# Fitting a minibinder to a DinB family protein

How can one small protein cover greasy side chains while also satisfying the polar groups beside them? That is the problem at this site on a DinB family protein, where helices and loops present aromatic rings, charges and backbone groups together. All structures and outcomes here come from computation and may not reflect real binding.

Target sequence: MTKSILKDLIAQNRKTCDYTFNEITQENSTLKLNDETASVGFIYRHIGEIMHLLTQFFGISTEVKNTTMGEKDTGEVYNLDESQKLVEDGYKKLDDLVESLSEKEWAETIETPFFGAISRAKLLGHVLYHNTYHCGQITLTLKRGK

Starting binder, 66 residues: MTKELLEKLLALGTEVYFARKNGEDDKPVNAAYSAYYKDLSDADKVEVLAQLMKEHGDDVADYFNI

In silico complex, binder last:
Amino acid sequence: MTKSILKDLIAQNRKTCDYTFNEITQENSTLKLNDETASVGFIYRHIGEIMHLLTQFFGISTEVKNTTMGEKDTGEVYNLDESQKLVEDGYKKLDDLVESLSEKEWAETIETPFFGAISRAKLLGHVLYHNTYHCGQITLTLKRGK
Amino acid sequence: MTKELLEKLLALGTEVYFARKNGEDDKPVNAAYSAYYKDLSDADKVEVLAQLMKEHGDDVADYFNI
């Protein structure tokens, strides 16, 4: 029950986020909503990098370096294939967590740097939320940015 | 990271937070903040951001890309 439900939530998140990711091209990745906001390319990289940071809070080590968290976009150009791979690898880590953790472990509270003491299920919820939140920013920027 | 560097980052980050929250020009103070923050290890970056959230509240995440 728990495994199939979590797999469905992850799969739905990936499917809806992929609608956004599939619209990103080299040309439109430089679009910004305005001078104060991040480019599409920065936000896409940020989604990928944070997936590895947050899955690290589950105990999965990573060599992925954060280049976007706590940063303002200052014009860095990101390789889209690398950002795509970060996201794909991030979803793989989520799928592996569902396969490896028991229902009891998903209900257990862990200490996290940003969210305090929360269940692993809530931490998964933060990962899926973060992906969708930033996909909304990308979509708005693609439609209204310059 | 040293205690002195952490204290400097928290002071600068607090200025960045309030500039953004108040709709003010954050460019000069962000440049100063980023000069120290940018080259931190990921663990040290997490520590700075987590302490800003503890001091100012969860809406820090709205003004920093977390």
């Amino acid at each position: 029950m728990t495994k199939s439900i979590l797999k469905d939530l992850i799969a739905q998140n990936r499917k809806t986020c992929d609608y956004t990711f599939n619209e990103i091209t080299q040309e439109n990745s430089t679009l910004k909503l305005n001078d104060e906001t991040a480019s599409v390319g920065f936000i896409y990289r940020h989604i990928g990098e944070i997936m590895h940071l947050l899955t690290q809070f589950f105990g999965i080590s990573t060599e992925v370096k954060n280049t976007t968290m706590g940063e303002k976009d200052t014009g860095e150009v990101y390789n889209l294939d690398e950002s795509q791979k970060l996201v794909e690898d991030g979803y793989k880590k989520l799928d592996d967590l569902v396969e490896s953790l028991s229902e009891k472990e998903w209900a257990e509270t862990i200490e996290t740097p940003f969210f305090g003491a929360i269940s692993r299920a809530k931490l998964l919820g933060h990962v899926l939320y973060h992906n969708t939140y930033h996909c909304g920013q990308i979509t708005l920027t693609l439609k209204r940015g310059k | 990271m040293t205690k002195e560097l952490l204290e400097k980052l928290l002071a600068l980050g607090t200025e960045v937070y309030f500039a953004r929250k108040n709709g003010e020009d954050d460019k000069p103070v962000n440049a100063a903040y980023s000069a120290y923050y940018k080259d931190l290890s990921d663990a040290d970056k997490v520590e700075v951001l987590a302490q800003l959230m503890k001091e100012h509240g969860d809406d820090v995440a709205d003004y920093f890309n977390i």

At the outset, the binder's helix 3 rests against the target's Leu53, Pro113 and Phe114, while helices 2 and 3 and the tail meet the target loop running from Asn66 to Lys72. Each trial makes two swaps in the binder and is compared with the working design, the best one so far.

## Trial 1

What is the binding verdict on Asp26Gln + Lys38His?

No real change is predicted. Asp26, in a binder loop, forms a salt bridge with the target's Lys72 but also sits near the like-charged Glu36; neutral glutamine gives up both. On helix 2, His38 hydrogen-bonds to the target's Glu71, which lysine only grazed. Gains and losses may cancel, and the starting binder remains the working design.

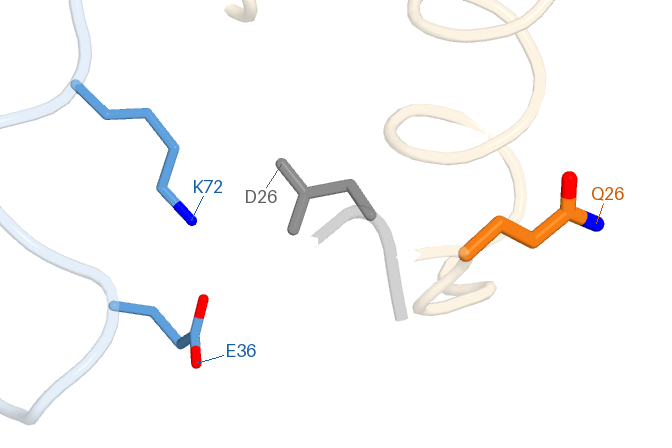
Asp26Gln with the target's Glu36 and Lys72; in the close-ups, old side chains are gray, new ones orange and target residues blue. Dashes in these pictures mark polar contacts in a single prediction; a bond that most other predictions lack is treated as absent in the text.

## Trial 2

Does Asn30Ala + Met53Lys weaken the interaction?

Yes, it is predicted to weaken. Alanine removes a marginal contact between helix 2 and the target's Lys72. On helix 3, Met53 lies against the target's Phe114, whereas lysine hydrogen-bonds to that residue's backbone. A charged group may be a poor substitute for nonpolar cover on the ring. Neither swap is kept.

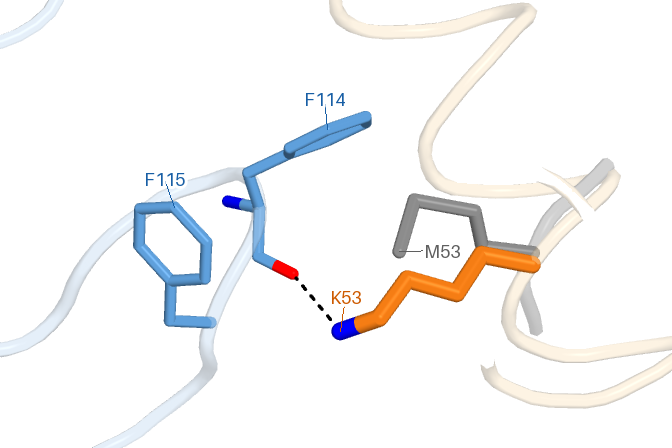
Met53Lys beside the target's Phe114 and Phe115.

## Trial 3

Would Asn30Gln + Leu49Tyr count as affinity-maturing?

No, it sharply erodes predicted affinity. Gln30 loses the faint touch on the target's Lys72. Leu49, on helix 3, spans the target's Met69, Gly70 and Phe114, but tyrosine misses Met69. Its rigid ring may fit this space badly, though the two swaps cannot be judged separately. The working design stands.

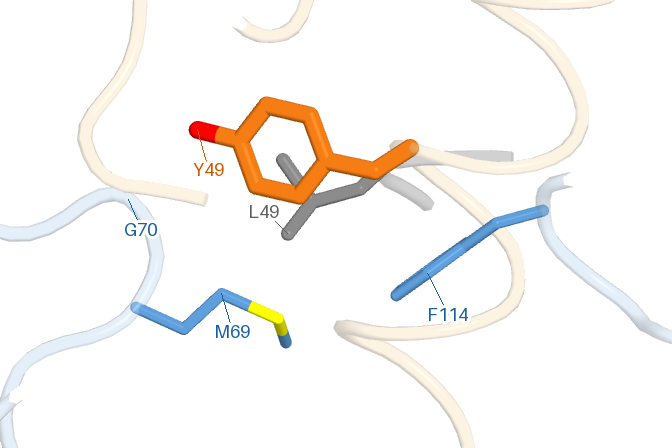
Leu49Tyr with the target's Met69, Gly70 and Phe114.

## Trial 4

How does Pro28Glu + Leu49Met affect recognition of the target?

Recognition improves in the model. Met49 keeps all three of leucine's partners, and its flexible, unbranched chain may settle between them more easily. Position 28 has no lasting target contact either way, but replacing proline could steady helix 2. That helix gains a hydrogen bond from Ser34 to the target's Glu71, and the binder's Arg20 and Lys27 no longer crowd the target's positive Lys72. Both swaps enter the working design.

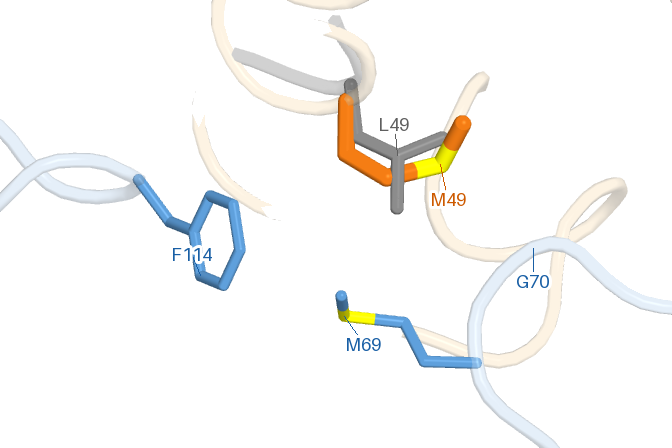
Leu49Met with the target's Met69, Gly70 and Phe114.

## Trial 5

Which way does affinity move with Val16Leu + Ala43Met?

Upward, by prediction. On helix 3, Ala43 makes no steady contact, while the longer methionine reaches the target's Phe57. The binder's Val46 now meets that ring too, and Asp42 settles against the target's Leu53. A wider hydrophobic patch is a plausible cause, although Leu16, on helix 1 and clear of the target, could help indirectly. Both swaps are carried forward.

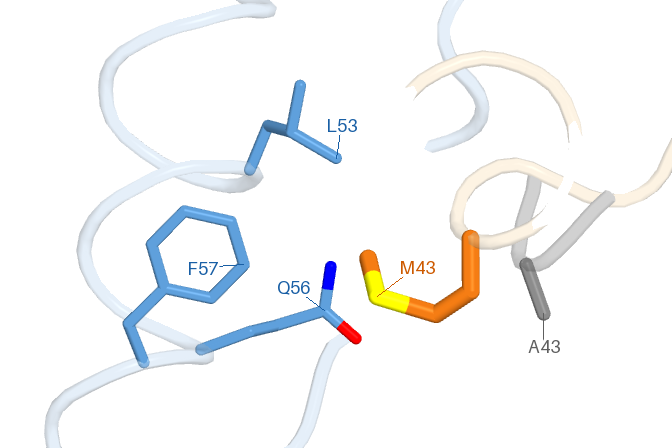
Ala43Met near the target's Leu53, Gln56 and Phe57.

## Trial 6

Is binding diminished in the Ala50Trp + Asn65Leu variant?

No, predicted binding is about the same. On helix 3, tryptophan touches the same target residues as alanine, Pro113 and Phe114, so its bulk finds no new partner. In the tail, Leu65 keeps asparagine's contact with the target's Phe42 and leans on His46, but loses the hydrogen bond to the Glu71 backbone. This looks like an even exchange, and the working design stays.

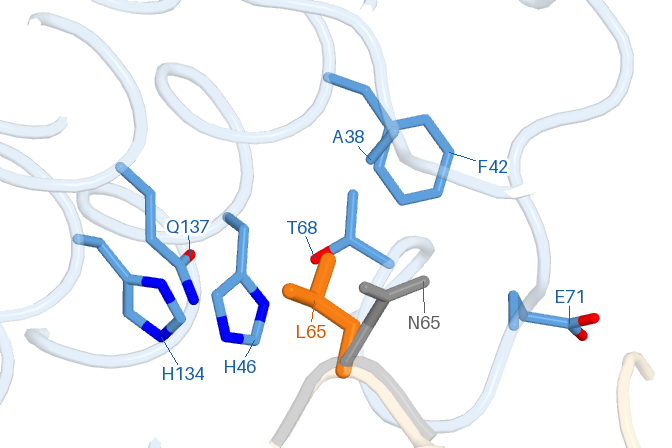
Asn65Leu among target residues including Phe42, His46 and Glu71.

## Trial 7

What is the binding verdict on Met49Ala + Met53Phe?

Unfavorable: weaker binding is predicted. Ala49 still touches the target's Phe114 but falls short of Met69 and Gly70. Phe53 only brushes Phe114, where methionine sat snugly, so adding a ring does not ensure stacking. Helix 3 also loses contacts with the target's Leu53 and Phe57, suggesting a looser fit overall. Both methionines stay.

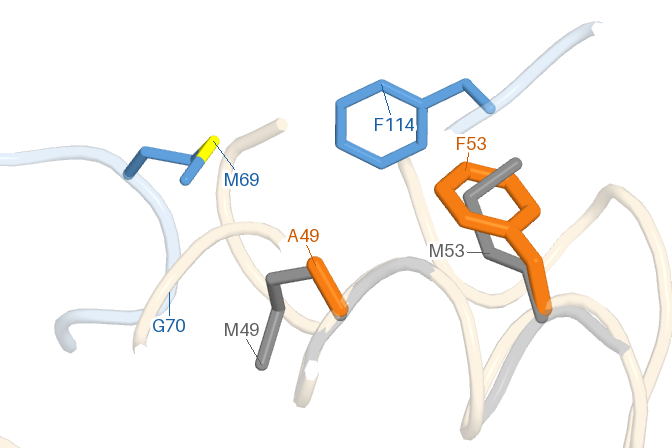
Met49Ala + Met53Phe with the target's Met69, Gly70 and Phe114.

## Trial 8

Does Lys38Ile + Phe64Leu weaken the interaction?

Yes, the model weakens it greatly. Phe64, on helix 4, lies against the target's Gly70 and shares a backbone hydrogen bond with it; leucine loses the bond and nearly all the contact. Glycine leaves its backbone exposed, which may suit a flat ring. Position 38 touches the target only lightly before and after. The pair is dropped.

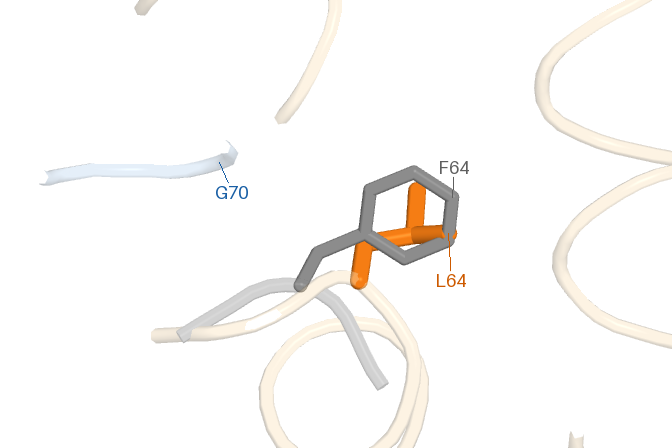
Phe64Leu beside the target's Gly70.

## Trial 9

Would Met43Arg + Met49Ile count as affinity-maturing?

No, computed affinity falls. Charged Arg43 abandons the target's Phe57. Ile49 holds Phe114 but loses the target's Met69 and Gly70. Since leucine and methionine reach both, branching next to the backbone may be the wrong shape here. Either loss could explain the result, and neither swap is adopted.

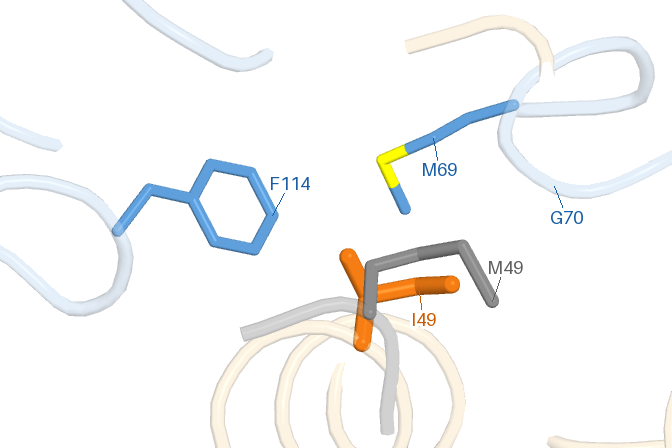
Met49Ile with the target's Met69, Gly70 and Phe114.

## Trial 10

How does Asp42Asn + Ile66Val affect recognition of the target?

Predicted recognition improves. On helix 3, Asn42 keeps aspartate's contact with the target's Leu53 and its hydrogen bond to the Asn66 backbone, and adds one to the Val64 backbone. An amide can donate as well as accept hydrogen bonds, and is easier to bury than a charge. At the binder's tip, Val66 still touches the target's Met69 but loses a backbone hydrogen bond to His134. Asn42 seems the likelier contributor, and both join the working design.

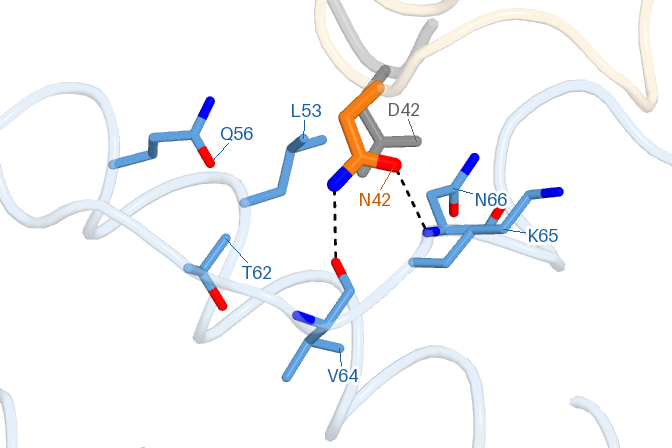
Asp42Asn among target residues including Leu53, Val64 and Asn66.

## Trial 11

Which way does affinity move with Asn30Trp + Val66Asn?

Steeply downward, according to the model. Trp30 gains contact with the target's Glu71 and Lys72, but the polar asparagine at the binder's tip leaves Met69 and merely skims the target's Glu36 to Ala38. The binder's Tyr33 and Ser34 lose their hydrogen bonds to the target's Gly70 and Glu71. Either the new bulk or the released tail could be disturbing the fit. The working design is unchanged.

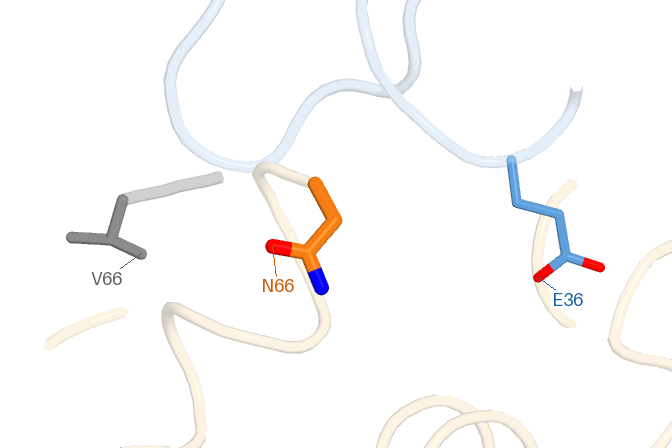
Val66Asn near the target's Glu36, with the old binder laid onto the new pose.

## Trial 12

Is binding diminished in the Leu40Tyr + Asn42Thr variant?

Yes, predicted binding is greatly diminished. Thr42 keeps the hydrogen bond to the target's Asn66 backbone but loses both Val64 and Leu53, perhaps because its short, branched side chain cannot span them. In the preceding loop, Tyr40 gives up leucine's slight touch on the target's Lys65. Both swaps are discarded.

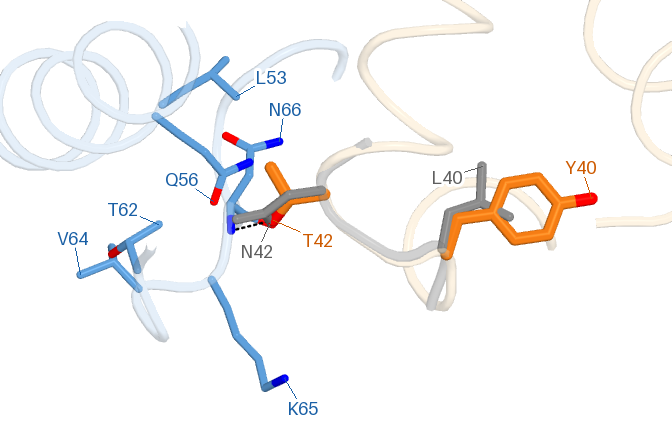
Asn42Thr + Leu40Tyr with target residues including Leu53, Val64, Lys65 and Asn66.

## Trial 13

What is the binding verdict on Phe64Tyr + Val66His?

Unfavorable: much weaker binding is predicted, and the model cannot place the variant reliably. The binder's Phe64 and Val66 normally cover the target's Gly70 and Met69. Both swaps add size and polarity, which may not suit that spot, but there are no trustworthy new contacts to confirm this. The working design stands.

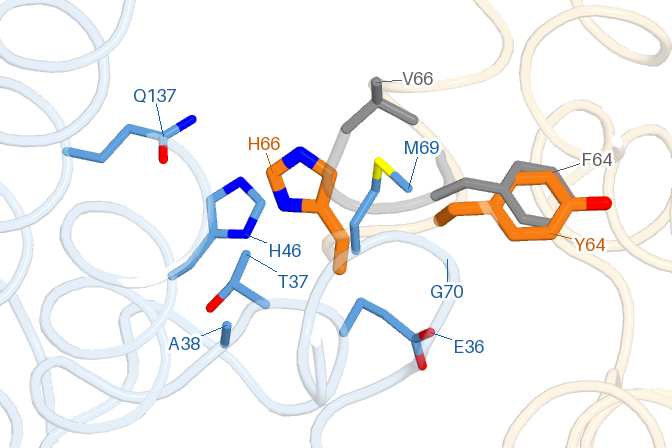
Val66His + Phe64Tyr laid onto the earlier design's pose, with target residues including His46, Met69 and Gly70.

## Trial 14

Does Arg20Leu + Val46Thr weaken the interaction?

Yes, a weaker interaction is expected. Val46 sits among the target's Leu53, Phe57, Pro113 and Phe114. Threonine has nearly the same shape, yet loses Leu53 and brings a hydroxyl into greasy surroundings, a likely cost. On helix 1, Leu20 loses only a faint contact with the target's Lys72. Neither swap is retained.

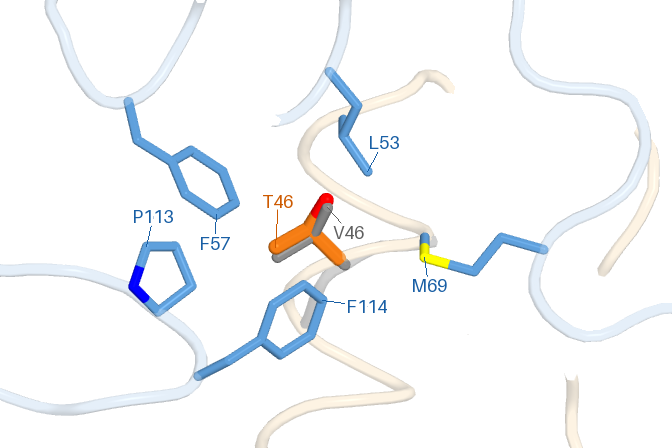
Val46Thr with the target's Leu53, Phe57, Met69, Pro113 and Phe114.

## Trial 15

Would Met49Ala + Met53Leu count as affinity-maturing?

No, predicted affinity drops heavily. Leu53 on the binder preserves contact with the target's Phe114, but Ala49 again leaves Met69 and Gly70, and the binder's Tyr33 loses its hydrogen bond to Gly70. Together with trial 7, this points to a need for reach at position 49, though alanine is never tested alone. The methionines remain.

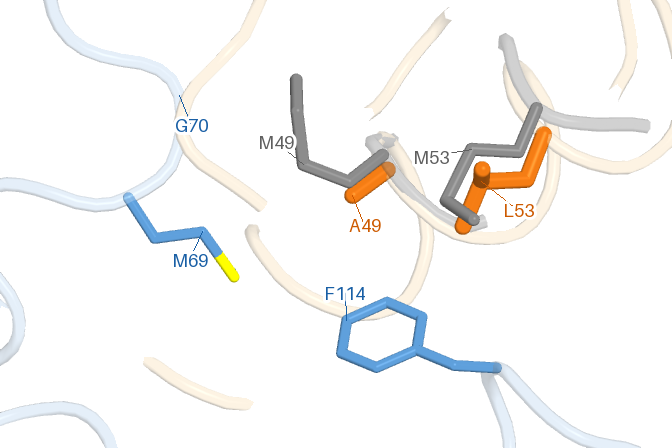
Met49Ala + Met53Leu with the target's Met69, Gly70 and Phe114.

## Trial 16

How does Asn30Val + Asn42Gly affect recognition of the target?

Recognition suffers badly in the prediction, with no dependable placement of the binder. Glycine removes the amide that bonds to the target's Val64 and Asn66 backbone and may loosen helix 3. Valine replaces a helix 2 residue that only grazed the target's Lys72. The lost amide is the more obvious suspect, but that is an inference. The pair is set aside.

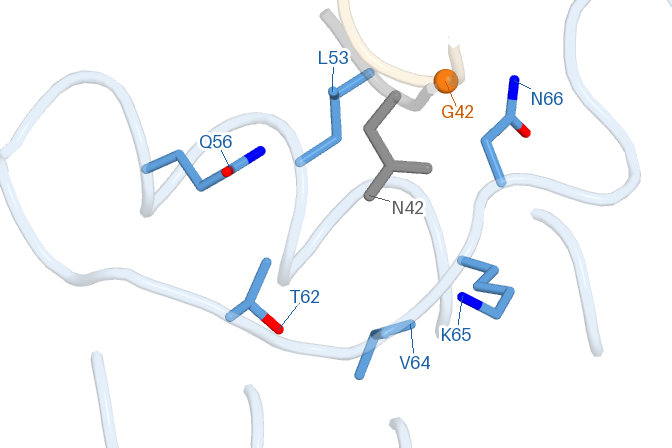
Asn42Gly among target residues including Leu53, Val64 and Asn66.

## Trial 17

Which way does affinity move with Tyr33Asn + Lys45Glu?

Far downward, by prediction, and the binder's position becomes uncertain. Tyr33, on helix 2, normally hydrogen-bonds to the target's Gly70 backbone, and Lys45, on helix 3, to the Asn66 backbone. Asparagine is probably too short, while glutamate reverses the charge and cannot donate to a backbone carbonyl. Neither is carried forward.

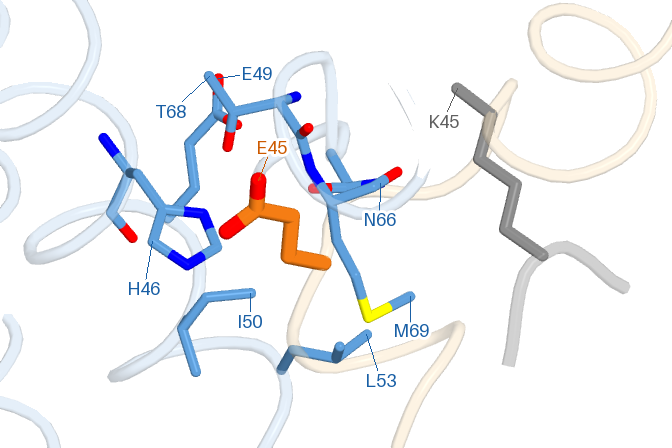
Lys45Glu laid onto the earlier design's pose, with target residues including Glu49, Asn66 and Met69.

## What this target asks of a binder

The best design comes from trial 10 and carries Val16Leu + Pro28Glu + Asp42Asn + Ala43Met + Leu49Met + Ile66Val. It is predicted to bind far better than the starting binder, with a confidently modelled interface.

Final binder: MTKELLEKLLALGTELYFARKNGEDDKEVNAAYSAYYKDLSNMDKVEVMAQLMKEHGDDVADYFNV

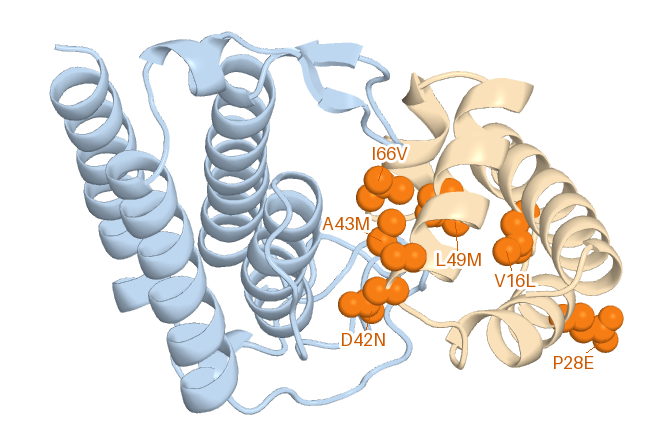
The final complex, with the target pale blue, the binder pale orange and side chains that differ from the start as orange spheres.

Because swaps come in pairs, single-position lessons are inferences. The predictions favor a nonpolar face on helix 3: Met43 reaching the target's Phe57, Val46 amid its hydrophobic cluster, Met49 bridging its Met69, Gly70 and Phe114, and Met53 resting on Phe114.

They also favor hydrogen bonds along the target's loop, from the binder's Asn42 and Lys45 at one end and Tyr33, Ser34 and the unvaried Tyr37 at the other. At the binder's C-terminus, they favor Phe64 against the target's Gly70 and a small aliphatic residue at 66 against Met69. Binder positions 26, 50 and 65 appear more forgiving.

The predictions argue against charged or polar groups at binder positions 43, 46, 53 and 66, against short, beta-branched or aromatic side chains at 49, and against shortening or reversing the hydrogen-bond donors at 33, 42 and 45.